User: The target is a P-II family nitrogen regulator from Clostridia, possibly just one domain of it. Where does this antibody Fv sit on it?

Target sequence: MQVFVFVLNRTEYLEPLMQQFSDHGLKGATVLDSRGMARILVNADDMPMFSGLRALLEPERKSSKTIFCVMEDEQVRIARDIVNHVTGGLDHPDSGIMFAMPVTFVEGLVKRS

Starting design: VH: QVQLQESGPGLVKPSETLSLTCTVSGFSVSGAYWHWVRQAPGKGLEWLGVIRNNGRTKYNTPFTSRLTISVDTSKNQFSLKLSSVTAADTAVYYCARSYLIAFDHWGQGTLVTVSS VL: EIVLTQSPDFQSVTPKEKVTITCRASQSVGTLLHWYQQKPDQSPKLLIKHGDTLESGIPSRFSGSGSGTDFTLTINSLEAEDAATYYCQQTLVTPSTFGQGTKLEIK

Modelled complex:
């Protein structure tokens, strides 16, 4: 068992991504609102004297989504393939990052055959 | 063990509706994704569509107006209806289960001939 | 959408020889490519899933490799019972698609 984590910066991909996860049998993903350090630093440092302009640039453009899901090891490969398909790959600026980690125990998961 | 078996008429007249049922044993139909695939005589495999465990379907593009896939959980079955058939719809029809995306169990197939 | 092109279309082979079948996708399918064996008058049987993972109960003489657009099915030391048609399938993009098939016959 692993936890798959994807920090999605281009949030227009969220709904297509969740649909593709469902289509490929990946269930139980959790989505959190998040912000990366670079986006936080832009808010804090770049426009202290232009607070009206900062509001015009929209706080929502500063948010990203962090998606995580506990899954079988074989499903991690499926999740990686889906992310790369939906996003066109993570080698572009501001695309996001994905990784997986082993979990030492899991409770509350319905066992699959 | 998981087993799938297609059933239905082997002969269908042009313009009528082809109707098949896949009976699943050894596994709950509500626990997996279920596909129809066909193979014209001497030809390759053609994916027709899928019904998911939540009842939602997706169909191959040429079939979206003619194809209906449904599930009956009380009988542990899923079904295919293909309307307005022509001779081009003559094929062996397979039902299949997907687990981790690959199709790991297939029925034995049933030949459906579309002829006057 | 995604076209899978297998090579060769047909091959007549001697038992105990190594056989290689290729599948080329028109665009990347990641690792979501699977191999099936179909004997005459039988349904397809899953051999290899996800490009390289041997399905349970399949002899170890079968192996798969590749990712992206280029995939290979290998049969080491061919057995007479391996005479069949082999298909690749991609499941990344809807509609799912199959290669045209590779028929193996035994000399």
């Amino acid at each position: 068992m692993q936890v798959f984590v994807f920090v999605l910066n281009r949030t227009e991909y969220l709904e297509p991504l969740m649909q593709q996860f469902s289509d490929h049998g990946l269930k139980g993903a959790t989505v959190l609102d998040s912000r990366g350090m670079a986006r936080i630093l832009v808010n804090a440092d770049d426009m202290p004297m232009f607070s009206g302009l900062r509001a015009l640039l929209e706080p929502e453009r500063k948010s990203s989504k962090t998606i995580f899901c506990v899954m079988e090891d074989e499903q991690v490969r499926i999740a990686r393939d889906i992310v790369n398909h939906v996003t066109g790959g993570l080698d572009h600026p501001d695309s996001g990052i994905m990784f997986a980690m082993p979990v030492t125990f899991v409770e509350g998961l319905v066992k699959r055959s | 063990q998981v087993q799938l078996q297609e059933s239905g008429p082997g002969l269908v007249k042009p313009s009528e509706t082809l109707s098949l049922t896949c009976t699943v044993s050894g596994f709950s139909v509500s626990g997996a994704y279920w596909h129809w695939v066909r193979q014209a005589p001497g030809k390759g495999l053609e994916w027709l569509g899928v019904i998911r465990n939540n009842g939602r379907t997706k169909y191959n593009t040429p079939f979206t107006s003619r194809l209906t896939i449904s599930v009956d959980t009380s009988k542990n079955q899923f079904s295919l209806k293909l309307s307005s058939v022509t001779a081009a719809d003559t094929a062996v029809y397979y039902c299949a289960r997907s687990y981790l995306i690959a199709f790991d169990h297939w029925g034995q197939g049933t030949l459906v001939t579309v002829s006057s | 959408e995604i076209v899978l092109t297998q090579s060769p279309d047909f091959q007549s082979v001697t038992p105990k020889e190594k056989v290689t079948i290729t599948c080329r996708a028109s665009q990347s399918v990641g690792t979501l490519l699977h191999w099936y064996q179909q004997k005459p008058d039988q349904s397809p049987k899953l051999l290899i899933k996800h490009g390289d993972t041997l399905e349970s109960g399949i002899p170890s003489r079968f192996s798969g490799s590749g990712s992206g657009t280029d995939f290979t099915l290998t049969i080491n030391s061919l057995e007479a019972e391996d005479a069949a048609t082999y298909y690749c399938q991609q499941t990344l993009v809807t509609p799912s698609t199959f290669g045209q098939g590779t028929k193996l016959e035994i000399k």

Expert: The modelled site takes in target helix residues Q19, Q20 and S22 to H24, the following loop from G25 to K27, a helical face between E74 and H85, and the terminal R112 and S113. VH meets D23, K27 and E74 on the target, while VL lies along R77, D81 and H85; both reach H24 and I78. Numbering is sequential along each chain. All structures here are computed rather than measured, as is every verdict on whether a mutation strengthens binding, weakens it or leaves it alone.

User: What does VL T31S, in CDR-L1, do?

Expert: It is expected to hurt. Serine makes the same side-chain and backbone hydrogen bonds to target D81 as threonine. Only a methyl group is removed, and the contacts don't explain the drop.

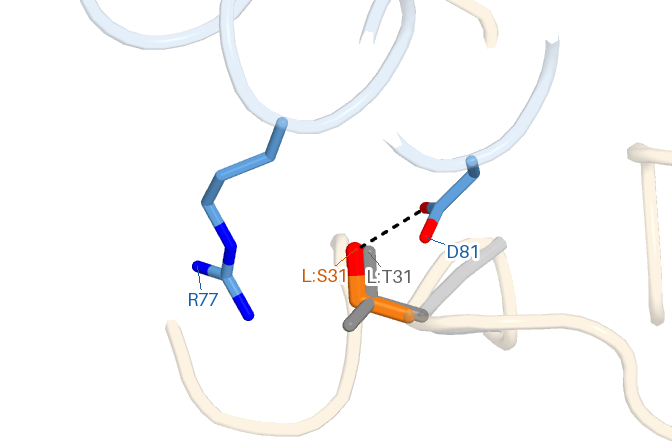
VL T31S is shown with the old side chain in gray, the new one in orange, and target R77 and D81 in blue. Throughout, dashed lines are the polar contacts of just the one model drawn; the description keeps to bonds found in a majority of the models.

User: And VL T31S together with VL V93T, in CDR-L3?

Expert: This mutant is a far poorer predicted binder than the start. Originally, VL T31 bonds to target D81 and VL V93 only grazes target H85. The mutant cannot be placed reliably on the target, so its contacts offer no explanation.

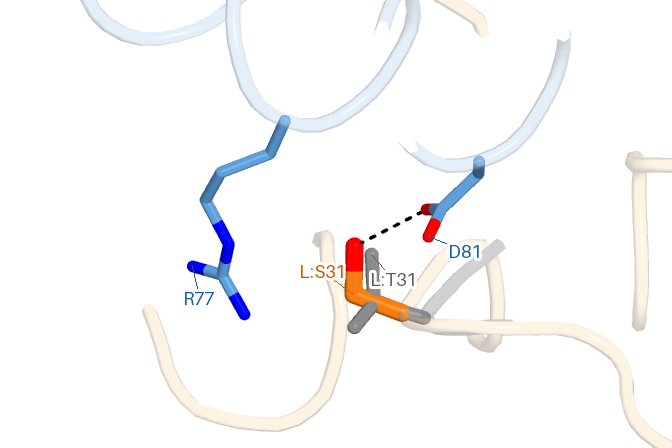
VL T31S appears beside target R77 and D81.

User: What about VL G30A, in CDR-L1?

Expert: Predicted binding is much weaker. The glycine makes only glancing contact with target D81, and the alanine mutant has no dependable bound structure. The loop may need glycine's small size or backbone freedom here.

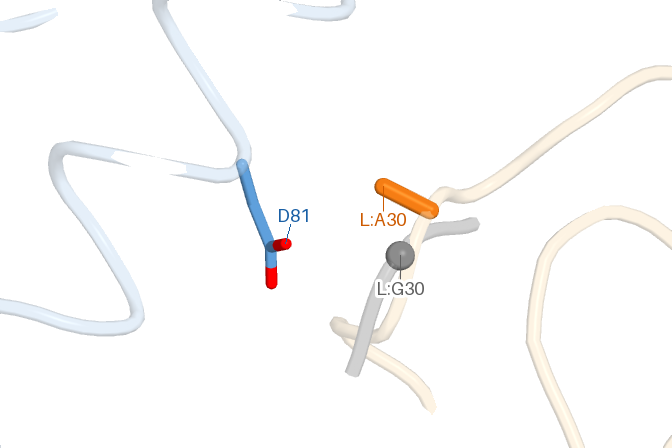
VL G30A is drawn with target D81.

User: How does VH N53D, in CDR-H2, fare?

Expert: It is expected to help, and this mutant becomes the best design so far. The asparagine's hydrogen bond to target K27 turns into a salt bridge. Aspartate has nearly the same shape, so it probably adds attraction to the positive lysine without needing more room.

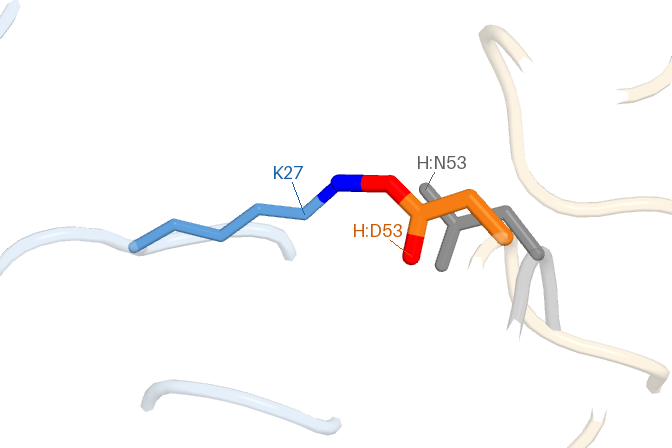
VH N53D is shown near target K27.

User: Building on that, what happens with VH L100R and I101R, in CDR-H3?

Expert: The pair is expected to hurt badly. VH L100 rests against target E74 and Q75, and VH I101 against target H24 and I78; with the arginines, no trustworthy arrangement emerges. Two long, charged side chains may be hard to accommodate there despite the nearby glutamate, though neither can be blamed individually.

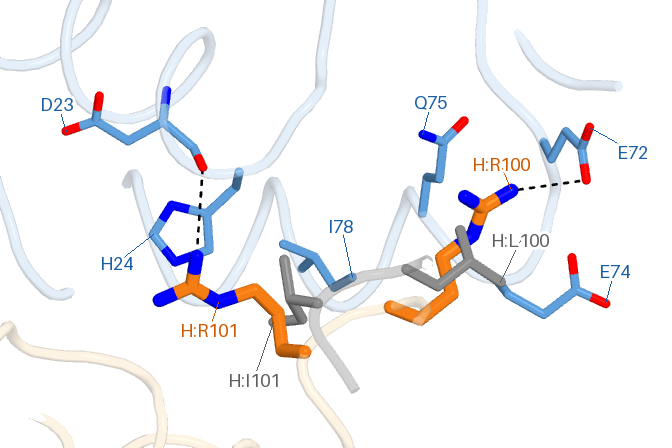
VH L100R and I101R appear among target D23, H24, E72, E74, Q75 and I78.

User: What comes of VH R52Y, in CDR-H2?

Expert: Predicted binding is stronger, so it joins VH N53D in the best design so far. The arginine's salt bridge with target D23 gives way to a tyrosine lying against that residue. VH R56 now forms a salt bridge with D23, while VH K58 stops packing against it, and VH Y33 trades packing on target K27 for a hydrogen bond. The gain plausibly comes from adding a ring's surface while a neighbour takes over the charge pairing.

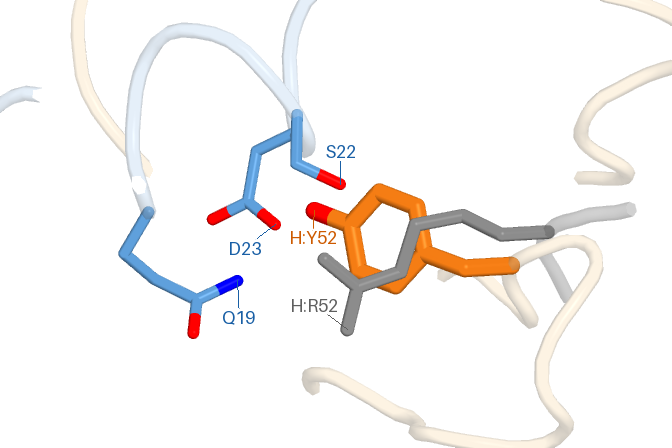
VH R52Y is drawn with target Q19, S22 and D23.

User: How about VH Y33T, in CDR-H1, with the framework mutation VL K49H?

Expert: That is a poorer predicted binder than the best design so far. VH Y33 hydrogen-bonds to the target's S22 backbone and K27 and covers D23 and G25, while VL K49 pairs with target E74. Neither shorter replacement keeps a lasting contact, and VH F27 leaves target S113. New packing by VL T31 and H50 on target R77 apparently cannot compensate.

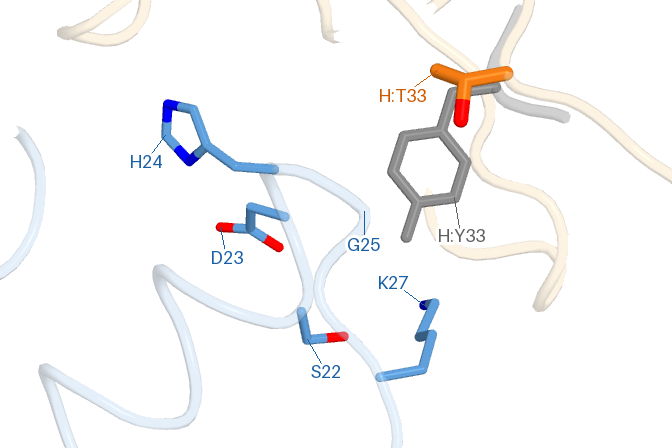
VH Y33T is shown with target S22 to G25 and K27.

User: What do VH G31L, in CDR-H1, and VH R56G, in CDR-H2, do together?

Expert: Predicted binding stays about the same, and neither is kept. VH G31's backbone hydrogen bond to target R112 dwindles to a light touch from leucine, and VH R56's salt bridge with target D23 disappears. VH Y33 also loses its packing on D23 and leans on target K27 instead of bonding to it. The contacts don't explain why these losses cost so little.

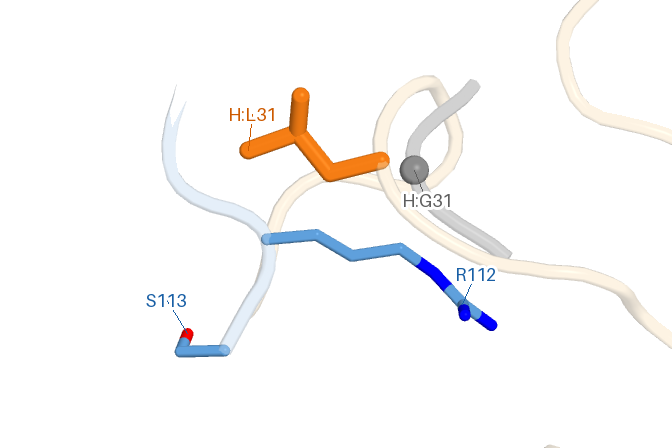
VH G31L appears beside target R112 and S113.

User: And VH Y99Q, in CDR-H3, with VL T31K?

Expert: Together they make a much poorer predicted binder. Beforehand, VH Y99 lies against target R112 and VL T31 bonds to target D81; afterwards, the binding position is uncertain. Lysine near target R77 could be unfavorable, but this mutant doesn't separate the two mutations.

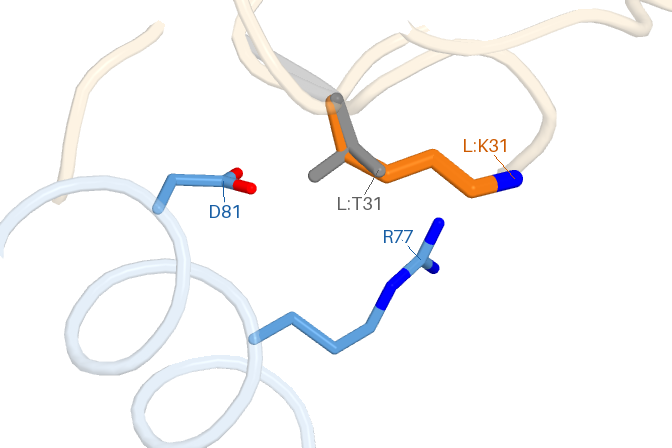
VL T31K is laid onto the earlier design's pose, with target R77 and D81.

User: What if VH L100H is combined with VL T31S?

Expert: No clear change in binding is expected, so the best design so far stands. Histidine preserves leucine's packing on target E74 and Q75 and adds packing and a hydrogen bond with target E72. Serine retains the bonds to target D81. Since VL T31S alone is unfavorable in the starting design, opposing effects might be cancelling.

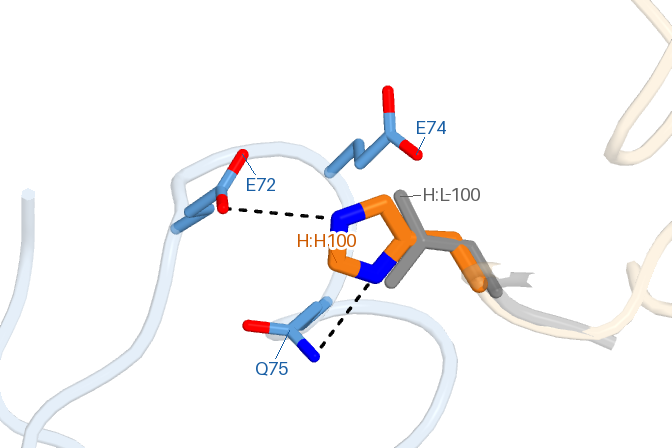
VH L100H is drawn with target E72, E74 and Q75.

User: What is the effect of VL L92I, in CDR-L3?

Expert: It is predicted to be neutral and is not carried forward. Like leucine, isoleucine makes a backbone hydrogen bond to target H24 and sits against target D81 and H85, while VL V93 gains packing on H85. Either aliphatic side chain seems to fill this space.

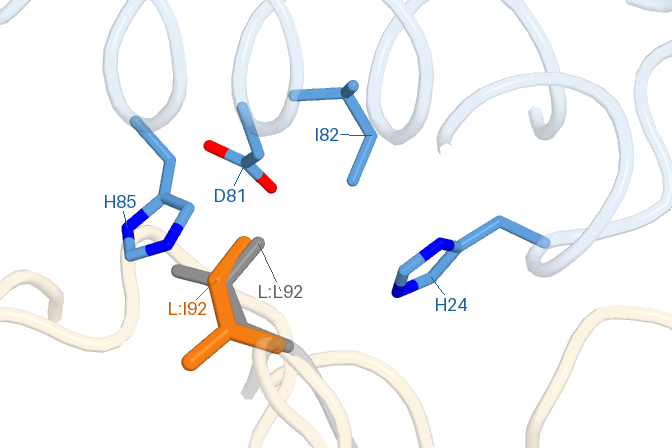
VL L92I is shown with target H24, D81, I82 and H85.

User: How does VH L100N compare?

Expert: It is about as good a predicted binder, and leucine stays. Asparagine still nestles against target E74 and Q75, and adds hydrogen bonds to both and to target E72 and R112. Those bonds may merely repay the cost of stripping water from polar groups.

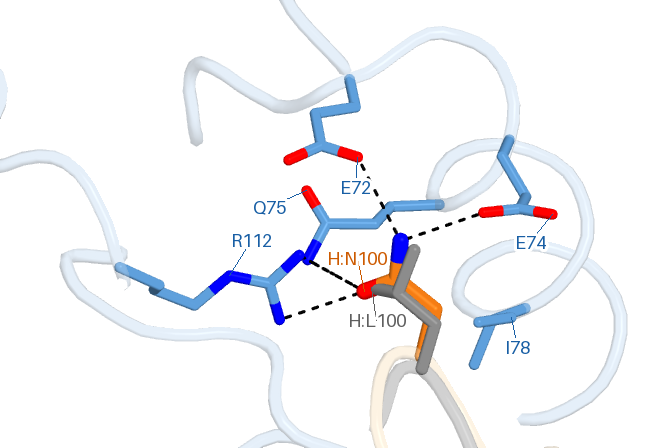
VH L100N appears among target E72, E74, Q75, I78 and R112.

User: What about VH D53Q with VH R56K?

Expert: Predicted binding weakens. Glutamine reduces the salt bridge with target K27 to a hydrogen bond, and lysine, though still positive, fails to hold target D23 as arginine does. The benefit of VH N53D and the tolerance of the mutant containing VH R56G suggest that the lost negative charge matters more, but that is an inference.

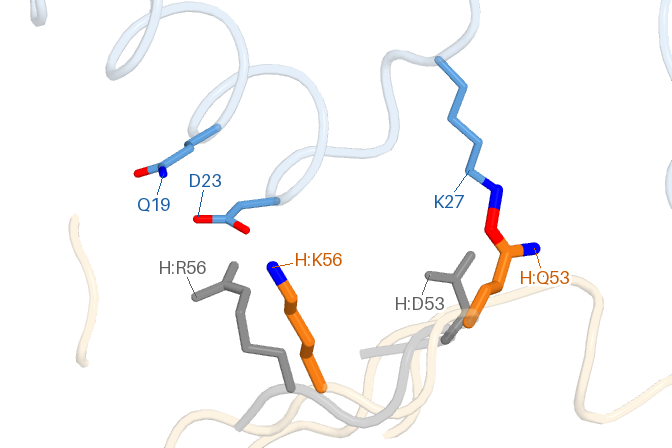
VH R56K and D53Q are drawn with target Q19, D23 and K27.

User: And VL T31K by itself?

Expert: It is expected to hurt greatly. The backbone hydrogen bond to target D81 survives, but threonine's side-chain bond is gone and lysine's positive charge sits close to target R77. Repulsion probably compounds the lost bond, which could also account for the result when it is paired with VH Y99Q.

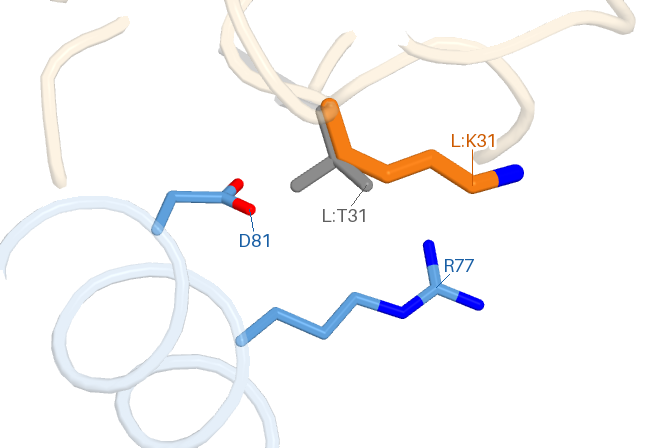
VL T31K is shown near target R77 and D81.

User: What happens with VH Y99N and I101M?

Expert: This is a better predicted binder, and both mutations enter the best design so far. Asparagine gives up tyrosine's contact with target R112. Methionine keeps isoleucine's contact with target H24 but not I78, while VH L100 gains packing on target G25 and I78. Elsewhere, VL L32 loses its packing on target D81, and VL K49 its salt bridge with target E74. CDR-H3 may settle more comfortably, but the contacts explain the gain only partly, and neither mutation can take sole credit.

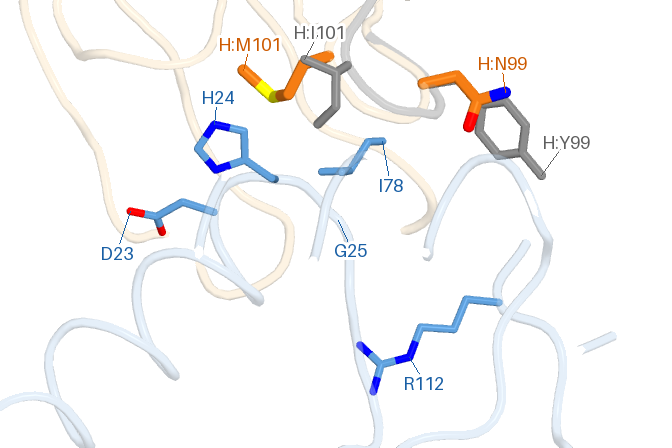
VH I101M and Y99N appear with target D23, H24, G25, I78 and R112.

User: How do VL G30H and L32H, both in CDR-L1, fare?

Expert: Predicted binding is far weaker. VL G30 skims target D81 and VL L32 rests on target I78, but the mutant has no reliably modelled complex. Crowding at VL position 30 would fit the alanine result, and a polar ring at VL position 32 may suit the target's isoleucine poorly.

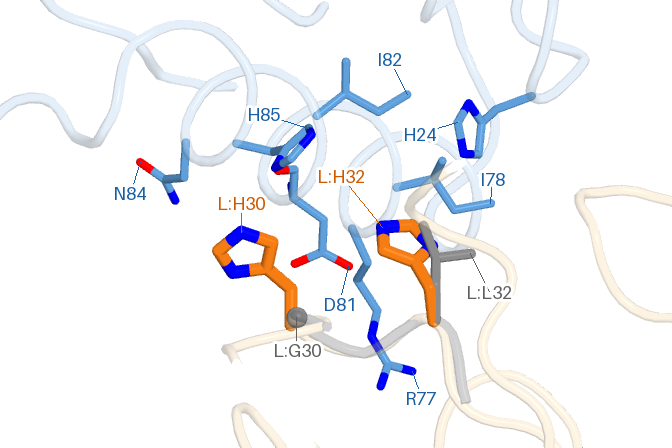
VL L32H and G30H are laid onto the earlier design's pose, with target residues including H24, I78, D81 and H85.

User: What about VH Y33S with VL H50D, in CDR-L2?

Expert: The result is a much poorer predicted binder. Serine loses all of tyrosine's contacts with target S22, D23, G25 and K27. VL H50 makes a backbone hydrogen bond to target R77 and lies against target I78, whereas aspartate hardly reaches R77 despite its opposite charge. VH L100 also leaves target G25, though VL V93 gains packing on target H85. As with VH Y33T, a small hydroxyl side chain seems unable to replace the ring, but both mutants carry a second mutation.

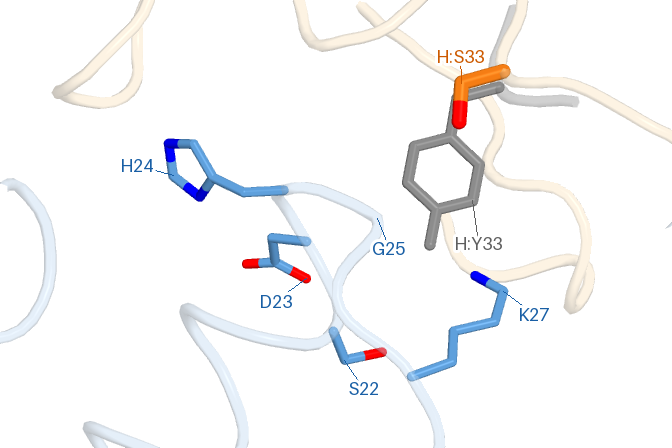
VH Y33S is drawn with target S22 to G25 and K27.

User: Which design is best overall, and what does this target want from a binder?

Expert: The best carries VH R52Y, N53D, Y99N and I101M, with VL unchanged. It is a far better predicted binder than the start, with a confidently modelled interface.

Final design: VH: QVQLQESGPGLVKPSETLSLTCTVSGFSVSGAYWHWVRQAPGKGLEWLGVIYDNGRTKYNTPFTSRLTISVDTSKNQFSLKLSSVTAADTAVYYCARSNLMAFDHWGQGTLVTVSS VL: EIVLTQSPDFQSVTPKEKVTITCRASQSVGTLLHWYQQKPDQSPKLLIKHGDTLESGIPSRFSGSGSGTDFTLTINSLEAEDAATYYCQQTLVTPSTFGQGTKLEIK

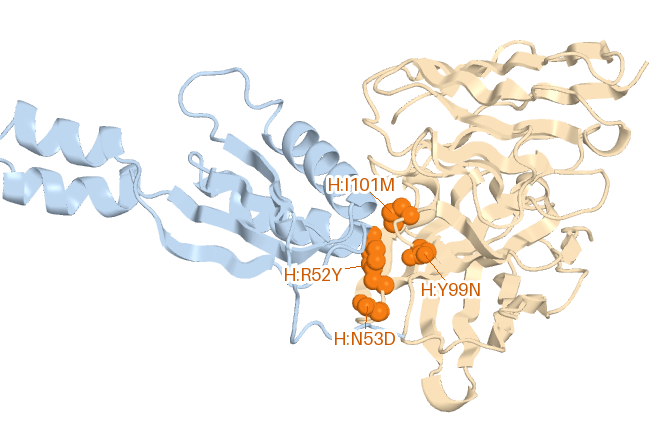
The whole final complex shows the target in pale blue and the binder in pale orange, with side chains that differ from the start as orange spheres.

Around target S22 to K27, the predictions favor tyrosines at VH 33 and 52 and an aspartate at VH 53, which pairs with both target K27 and R112 in the final model. Positive VH R56 and K58 bridge to target D23, although R56 appears dispensable in one combination.

In CDR-H3, they favor VH N99 and M101 as a pair, with methionine on target H24 and VH L100 spanning target G25, E74, Q75 and I78. Extra hydrogen bonds from VH 100 bring no predicted gain.

Along the target's R77 to H85 helix, they favor keeping glycine at VL 30, threonine at VL 31 for target D81, and aliphatic side chains at VL 32 and 92. VL H50 and D52 hold target R77, while the backbone of VL T91 and L92 bonds to target H24.

The predictions argue against enlarging VL G30 or putting a positive charge at VL 31 and, on evidence from paired mutations only, against shrinking VH Y33 or placing arginines at both VH 100 and 101.